# Reshaping a nanobody interface on a Moraxella hemerythrin domain

The surface this nanobody covers is built mostly from helices, with an adjoining loop. It mixes hydrophobic side chains with histidines and a run of glutamates, and it belongs to a hemerythrin domain-containing protein from Moraxella. Every structure and binding outcome here is a computer prediction, with no measurement behind it.

Target sequence: MSQSDIFSTLIHHHDIQRKLCQDFQHAITQQDRPKAESAFIPLKNELEAHAAAEERHLYVPVMAFDDGLELSRHAIAEHHEMDEMMAVLSDGRTGDERFFKTAQELIDETCTI

Starting nanobody: EVQLVESGGGLVQAGGSLRLSCAASGFTGSILISYWYRQAPGKEREWVAAIDSGGSTAYADSVKGRFTISRDNSKNTVYLQMNSLKPEDTAVYYCNVFIKEVKFFADAYWGQGTQVTVSS

Backbone model:
């Protein structure tokens, strides 16, 4: 995989993610749980794809020096934390208060709205 | 919007020196890692050097001892000092910067490139 292919892939995820973040934020602002759940489905898929692309492609050059492995491990740990937040949002048993709080935290940590 | 502007390229005789700059602007987060790449006509883009946020550096074998990557965090600028230049260093040089504006993702940005031509 060439560096230009990796770069193009990550730009594409960034653009898609921004739009999905805006839709999700809109539903959260309205306190509309069904709309938020619907908007979250494609956002979750995109966040997972973006994290996978980062883990596989962004950090490969950093393995050329001593701190590169640690940067990769740190990114993976952060993506695991994000996955835990997404599990809360996907669980239909999550109460509204925790749902909207977790949703806003996820937006704040993944989106540049 | 994030912008990267490379400068400092030009024509130089073999054995000479050039200093490239890459100034990053339009973001609120932090630069996680910066790279220099180069691409000669008809060849694949190749990695040249890297510097991380802690100041650790790495170099391709072909440039070790001749090139030095550095940064000035107050200016969000990364540099490539190129000494003992050879004709085979002729290429367009690109900076590639990973910026972390949100906790869970860093995004990659590329500059437009700056031409370095080393005459024999």
């Amino acid at each position: 995989m060439s560096q230009s292919d990796i770069f193009s892939t990550l730009i594409h995820h960034h653009d898609i993610q921004r739009k999905l973040c805006q839709d999700f934020q809109h539903a959260i602002t309205q306190q509309d749980r069904p709309k938020a759940e619907s908007a979250f489905i494609p956002l979750k898929n995109e966040l997972e794809a973006h994290a996978a692309a980062e883990e596989r492609h962004l950090y490969v050059p950093v393995m050329a020096f001593d701190d590169g492995l640690e940067l990769s491990r740190h990114a993976i740990a952060e993506h695991h934390e994000m996955d835990e937040m997404m599990a809360v949002l996907s669980d239909g048993r999550t109460g509204d208060e925790r749902f909207f709080k977790t949703a806003q935290e996820l937006i704040d940590e993944t989106c540049t709205i | 919007e994030v912008q990267l502007v490379e400068s400092g390229g030009g024509l130089v005789q073999a054995g000479g020196s050039l200093r490239l700059s890459c100034a990053a602007s339009g973001f609120t987060g932090s630069i996680l890692i910066s790279y220099w790449y180069r691409q000669a006509p008809g060849k694949e883009r190749e990695w040249v050097a890297a510097i991380d946020s802690g100041g650790s550096t790495a170099y391709a074998d072909s440039v070790k001892g001749r090139f030095t990557i550095s940064r000035d965090n107050s200016k969000n600028t990364v540099y490539l000092q190129m000494n003992s230049l050879k004709p085979e260093d002729t290429a367009v040089y690109y900076c590639n910067v990973f910026i972390k504006e949100v906790k869970f993702f860093a995004d990659a940005y590329w500059g437009q490139g700056t031409q370095v031509t080393v005459s024999s």

Residues are numbered sequentially along each chain, without an antibody numbering scheme. At the outset, the nanobody's CDR3 loop lies across the helices, while CDR1 and CDR2 meet the target's loop around Pro61, Val62 and Phe65. Each step mutates the template, meaning the leading design at that point, and is judged against it. Mutations always refer to the nanobody.

## Step 1: p.Val102Ala

Val102 in CDR3 rests against the target's Glu109 and Thr110. With alanine there, predicted binding is weaker, and the starting design remains the template. The variant cannot be placed reliably on the target, so its contacts are unknown. Losing valine's two methyl groups may leave this spot underfilled.

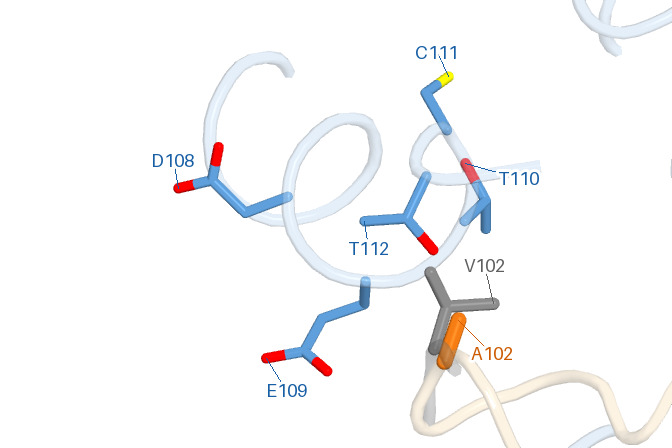
The p.Val102Ala site, with the old side chain in gray, the new one in orange and target residues Asp108 to Thr112 in blue. In every panel, a dashed line is a polar contact in that particular model; only those that persist from model to model count as bonds in the text.

## Step 2: p.Tyr109Gly

Tyr109 in CDR3 only grazes the target's Phe7 and His14. Glycine is nevertheless predicted to be strongly deleterious and is discarded. No dependable pose emerges, and such light contacts do not explain so large a loss. The ring may support CDR3 from within, or glycine may make the backbone too flexible.

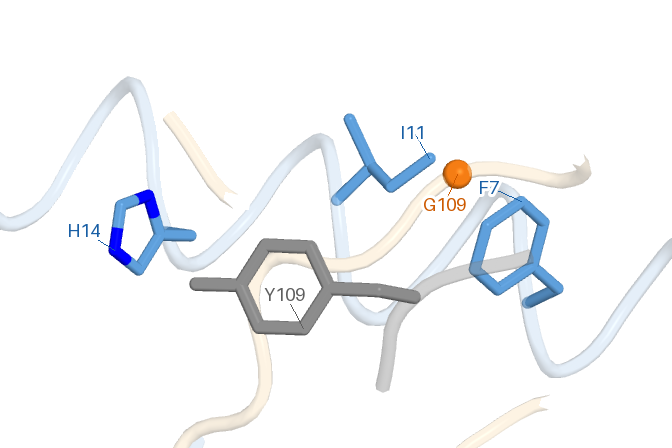
The p.Tyr109Gly variant laid onto the earlier design's pose, beside target Phe7, Ile11 and His14.

## Step 3: p.Val102Ile

This mutation adds one carbon to the valine lying against target Glu109 and Thr110. It is expected to hurt, so valine stays. The pose is again uncertain, but losses with both a smaller and a larger side chain suggest a close fit.

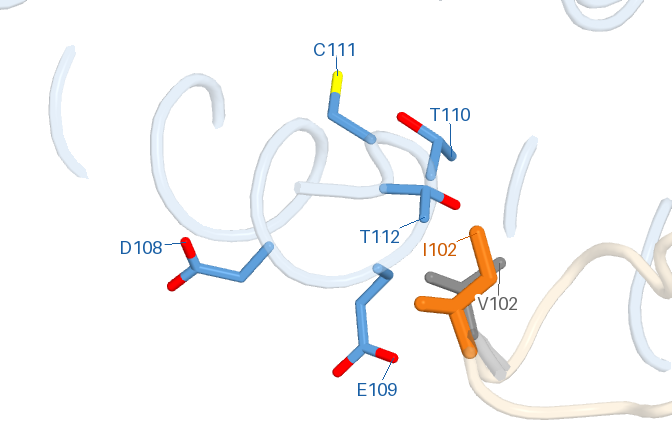
The p.Val102Ile site alongside target Asp108 to Thr112.

## Step 4: p.Tyr35Trp/p.Phe104Leu

Tyr35 in CDR1 touches target Pro61 and Val62. Phe104 in CDR3 nestles among target Glu78, Glu81, Met82, Met85, Glu109 and Thr110, with backbone hydrogen bonds to His79 and Glu109. Predicted binding weakens, and the pair is dropped. Without a trustworthy pose, crowding by tryptophan and underfilling by leucine are both plausible.

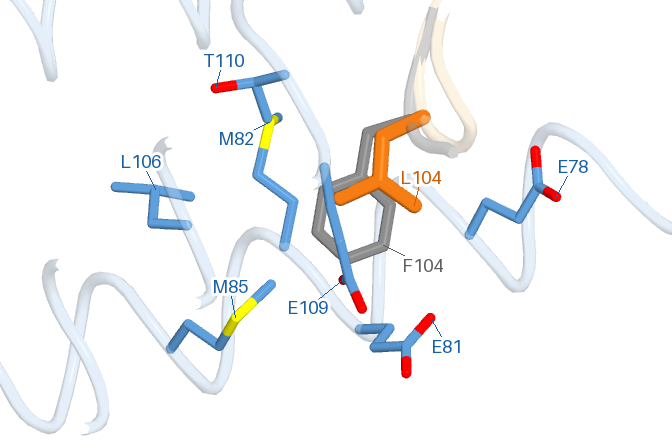
The p.Phe104Leu site among target Glu78, Glu81, Met82, Met85, Leu106, Glu109 and Thr110.

## Step 5: p.Thr57Leu/p.Val102Tyr

Thr57 in CDR2 has no persistent contact with the target, whereas Val102 meets target Glu109 and Thr110. The combination is predicted to be deleterious, leaving the template unchanged. Its placement is unresolved. A bulky tyrosine could disturb a site suited to valine, though the leucine may also contribute.

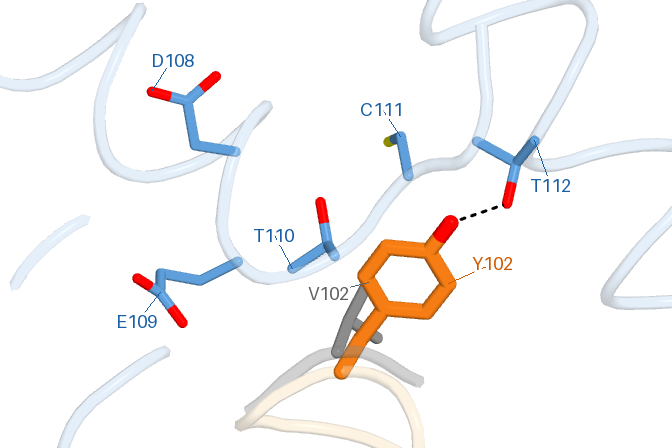
The p.Val102Tyr site next to target Asp108 to Thr112.

## Step 6: p.Phe105Leu

Phe105 in CDR3 sits against target Leu47, His50, Ala51, Met82 and Thr110. With leucine, predicted binding is stronger, and this variant becomes the template.

Leu105 keeps those neighbors except Leu47. Elsewhere, nanobody Phe98 gains target His57, while nanobody Tyr35 leaves target Val62. A smaller, still hydrophobic side chain may let CDR3 settle more comfortably against the helices.

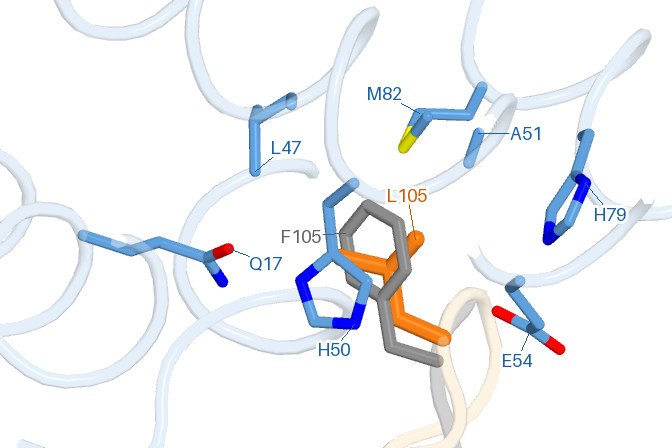
The p.Phe105Leu site with target Gln17, Leu47, His50, Ala51, Glu54, His79 and Met82.

## Step 7: p.Leu32Ser/p.Ser56Phe

Leu32 in CDR1 makes no lasting target contact, and Ser56 in CDR2 touches target Phe65. Together the mutations are predicted to be beneficial, and both are carried forward.

Ser32 also stays clear of the target, but Phe56 spreads over target Asp67, Glu70 and Leu71. Nanobody Ile33 and Tyr35 now reach target Leu58, and nanobody Asp52 is no longer close to the like-charged target Asp67. Covering Leu71 with a ring is an appealing explanation, although neither mutation is tested alone.

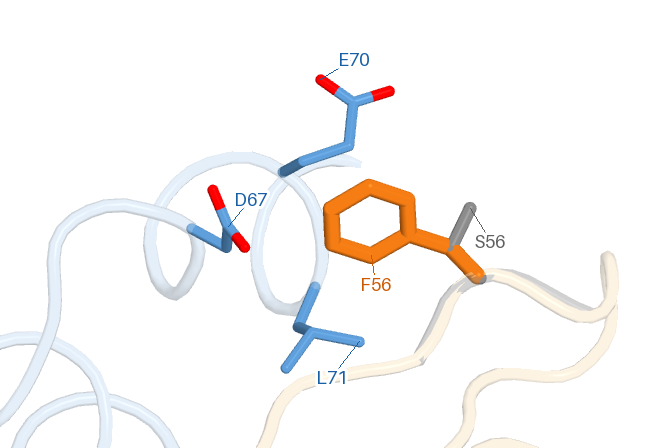
The p.Ser56Phe site, with the old binder laid onto the new pose, near target Asp67, Glu70 and Leu71.

## Step 8: p.Phe98Tyr/p.Leu105Phe

In CDR3, Phe98 contacts target Glu54 and His57, while Leu105 meets target His50, Ala51, Met82 and Thr110. Adding a hydroxyl to the first and restoring the ring at the second is expected to hurt. The template stands.

Tyr98 shifts to target Leu58, which nanobody Ile33 and Tyr35 lose. Phe105 adds target Gln17 and Leu47, so touching more residues is no guarantee of benefit. The result agrees with step 6, but Tyr98 may share the responsibility.

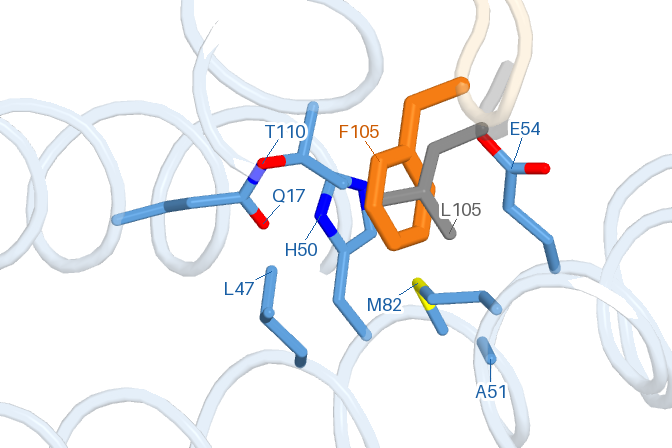
The p.Leu105Phe site with target Gln17, Leu47, His50, Ala51, Glu54, Met82 and Thr110.

## Step 9: p.Lys100Arg/p.Val102Tyr

Lys100 in CDR3 forms a salt bridge with target Glu78, and Val102 lies along target Glu109, Thr110 and Cys111. Predicted binding is weaker for the double mutant, so neither change is kept.

Arg100 pairs with target Glu54 instead. Tyr102 hydrogen-bonds to target Thr112 and the Cys111 backbone, while nanobody Asp107 loses its hydrogen bond to target His50. The new bonds perhaps come at the price of shifting CDR3.

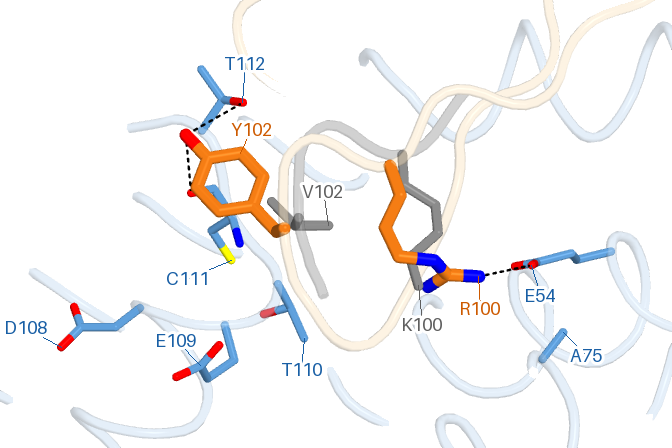
The p.Lys100Arg/p.Val102Tyr sites with target Glu54, Ala75 and Asp108 to Thr112.

## Step 10: p.Ala108Ile

Ala108 in CDR3 just brushes target Leu10. Isoleucine is predicted to be neutral and is not adopted at this step. It reaches target His57, but nanobody Ile33 and Tyr35 lose target Leu58, and nanobody Phe56 loses target Glu70. Gains and losses may roughly cancel.

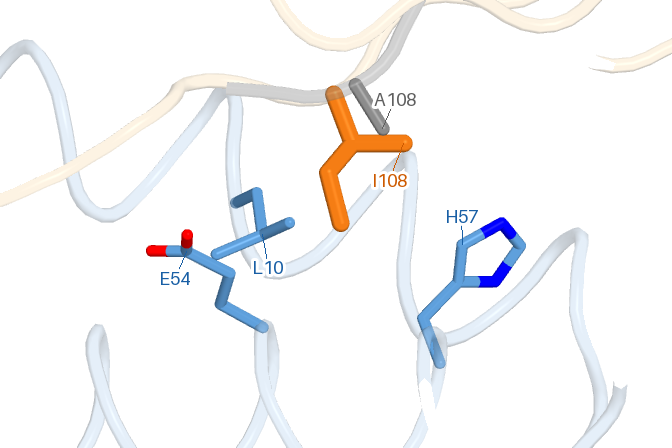
The p.Ala108Ile site near target Leu10, Glu54 and His57.

## Step 11: p.Ala58Val

Ala58 in CDR2 touches target Phe65. Valine leaves predicted binding essentially unchanged, and the template is retained. Val58 additionally meets target Asp67 and Leu71, but this modest extra coverage seems insufficient by itself.

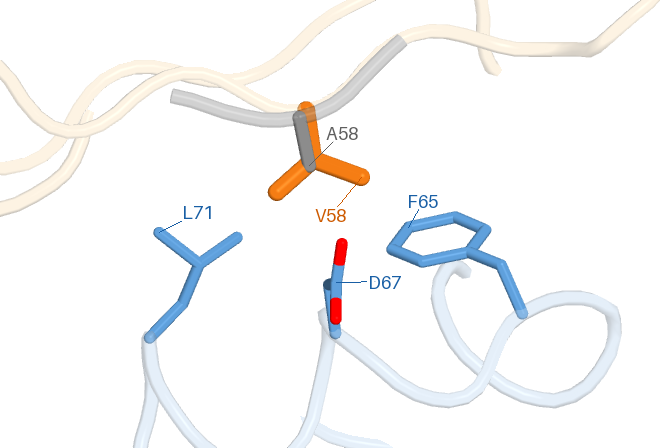
The p.Ala58Val site facing target Phe65, Asp67 and Leu71.

## Step 12: p.Ala58Val/p.Ala108Ile

The two previous mutations now come together, replacing the alanines beside target Phe65 and Leu10. The pair is expected to help and forms the new template.

Val58 contacts target Phe65 and Leu71, and Ile108 contacts target His57, without the losses seen in step 10. Since each is predicted to be neutral alone, the benefit appears to need both. Added bulk at separate sites may steady a pose that neither secures alone.

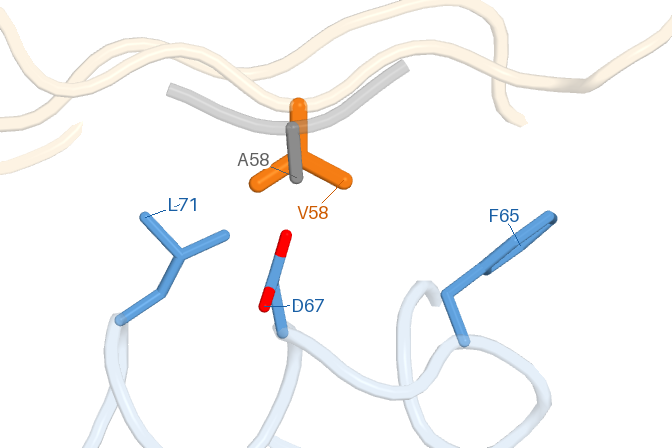
The p.Ala58Val site in the double mutant, with target Phe65, Asp67 and Leu71.

## Step 13: p.Phe98Leu/p.Val102Ile

Phe98 covers target Glu54, His57 and Leu58, while Val102 adjoins target Glu109, Thr110 and Cys111. Predicted binding falls, and both mutations are set aside.

Leu98 no longer reaches Glu54, and Ile102 loses Cys111. Nanobody Tyr35 also gives up its hydrogen bond to the backbone of target Leu58. Either replacement could loosen the fit, and isoleucine is already disfavored on its own in step 3.

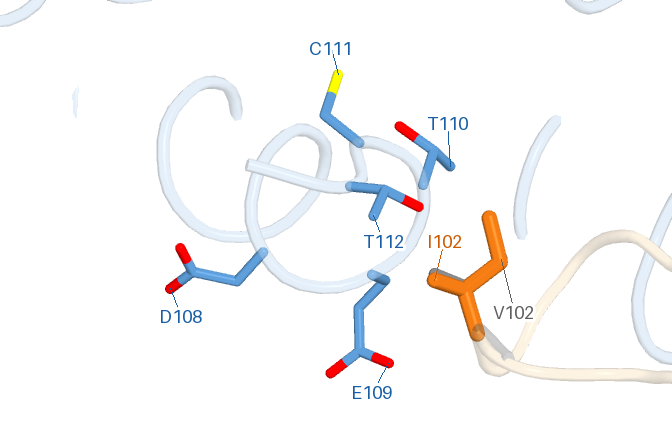
The p.Val102Ile site in the double mutant, beside target Asp108 to Thr112.

## Step 14: p.Phe104Leu/p.Asp107Gln

Phe104 occupies its broad site, which now includes target Leu106, and Asp107 in CDR3 hydrogen-bonds to target His50. This pair is predicted to be deleterious and is not retained.

Leu104 loses target Met85 and Leu106, along with the backbone hydrogen bond to His79. Gln107 bonds to target His14 instead of His50. Leucine probably fills the site less well than phenylalanine, though removing the charge at nanobody position 107 may matter too.

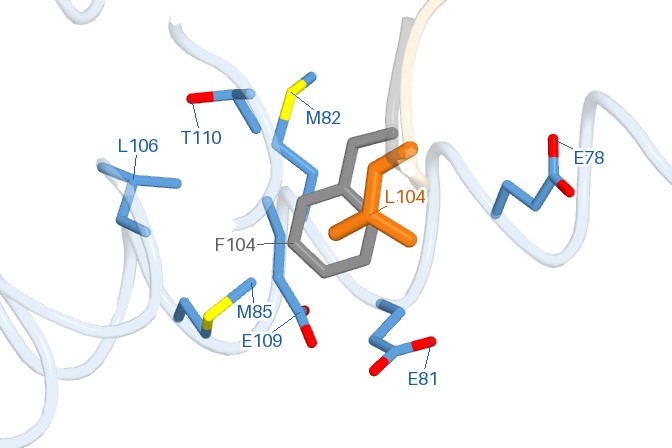
The p.Phe104Leu site in this variant, with target Glu78, Glu81, Met82, Met85, Leu106, Glu109 and Thr110.

## Step 15: p.Ile33Val/p.Lys103Arg

Ile33 in CDR1 contacts target Leu58 and Leu71. Lys103 in CDR3 makes a salt bridge to target Glu81 and a backbone hydrogen bond to target Glu109. Predicted binding strengthens, and the template takes on both mutations.

Val33 keeps Leu58, while nanobody Ala50 picks up Leu71. Arg103 preserves the backbone bond and forms salt bridges with both glutamates. Its broad guanidinium group plausibly suits this acidic patch, but its contribution cannot be separated from that of valine.

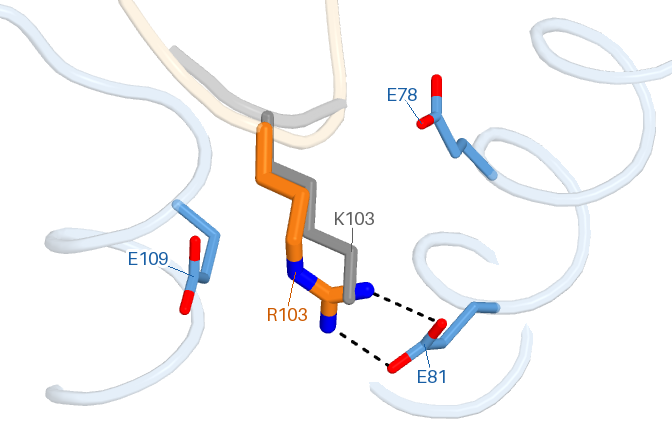
The p.Lys103Arg site facing target Glu78, Glu81 and Glu109.

## Step 16: p.Asp52Phe

Asp52 in CDR2 now lies near target Glu70, placing two negative charges close together. With phenylalanine, predicted binding is much weaker, so aspartate stays.

Phe52 does reach target Val62 and Leu71. However, nanobody Val33 loses target Leu58, and the framework residues Tyr37 and Trp47 lose target Pro61 and Val62, respectively. The ring may displace its neighbors, costing more than relief from charge repulsion could return.

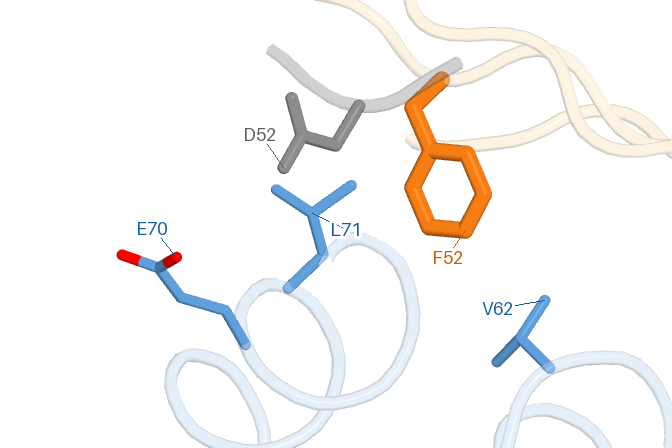
The p.Asp52Phe site near target Val62, Glu70 and Leu71.

## Step 17: p.Val58Met

In the current template, Val58 touches target Asp67 and Leu71. Methionine is predicted to be beneficial and is kept.

Met58 extends across target Val62, Phe65, Asp67, Gly68 and Leu71. Nanobody Tyr35 gains target Leu71, and nanobody Trp47 regains target Phe65. A long, flexible side chain can probably follow this loop and the neighboring helix better than a short, branched one.

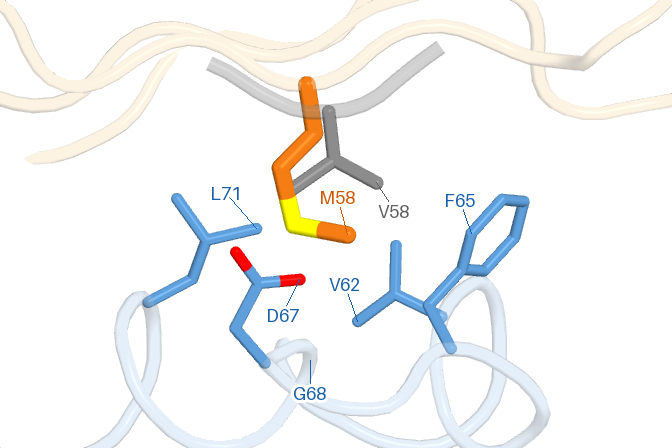
The p.Val58Met site with target Val62, Phe65, Asp67, Gly68 and Leu71.

## The resulting design

The best design overall comes from step 17. Relative to the start, it carries p.Leu32Ser/p.Ile33Val/p.Ser56Phe/p.Ala58Met/p.Lys103Arg/p.Phe105Leu/p.Ala108Ile. Its predicted binding is far stronger, and its interface is modelled with confidence.

Final nanobody: EVQLVESGGGLVQAGGSLRLSCAASGFTGSISVSYWYRQAPGKEREWVAAIDSGGFTMYADSVKGRFTISRDNSKNTVYLQMNSLKPEDTAVYYCNVFIKEVRFLADIYWGQGTQVTVSS

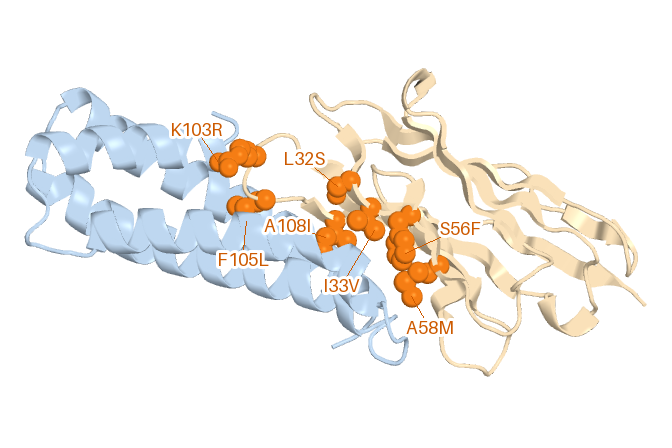
The whole final complex, with the target in pale blue, the nanobody in pale orange and side chains that differ from the start as orange spheres.

## What this target wants from a binder

Along the helices, the predictions favor a closely fitted CDR3. They support valine at nanobody position 102, phenylalanine at 104 against target Met82 and Met85, and the smaller leucine at 105 against target His50 and Ala51. Nanobody Phe98 and Ile108 cover target His57, and nanobody Tyr109 is worth keeping despite its light contact. Polar partners complete this region: nanobody Lys100 and Arg103 pair with target Glu78 and Glu81, and nanobody Asp107 hydrogen-bonds to target His14 and His50.

From target Leu58 to Leu71, the predictions favor broad hydrophobic coverage, supplied by nanobody Val33, Tyr35, Trp47, Phe56 and especially the flexible Met58. Several of these choices are supported only in combination.

The predictions argue against resizing nanobody Val102, putting glycine at 109, restoring the ring at 105 or placing phenylalanine at 52. Variants with leucine at 104 also fare worse, though always alongside a second mutation. Throughout, the favored side chains seem to be those that fill their own site while leaving the neighboring contacts largely in place.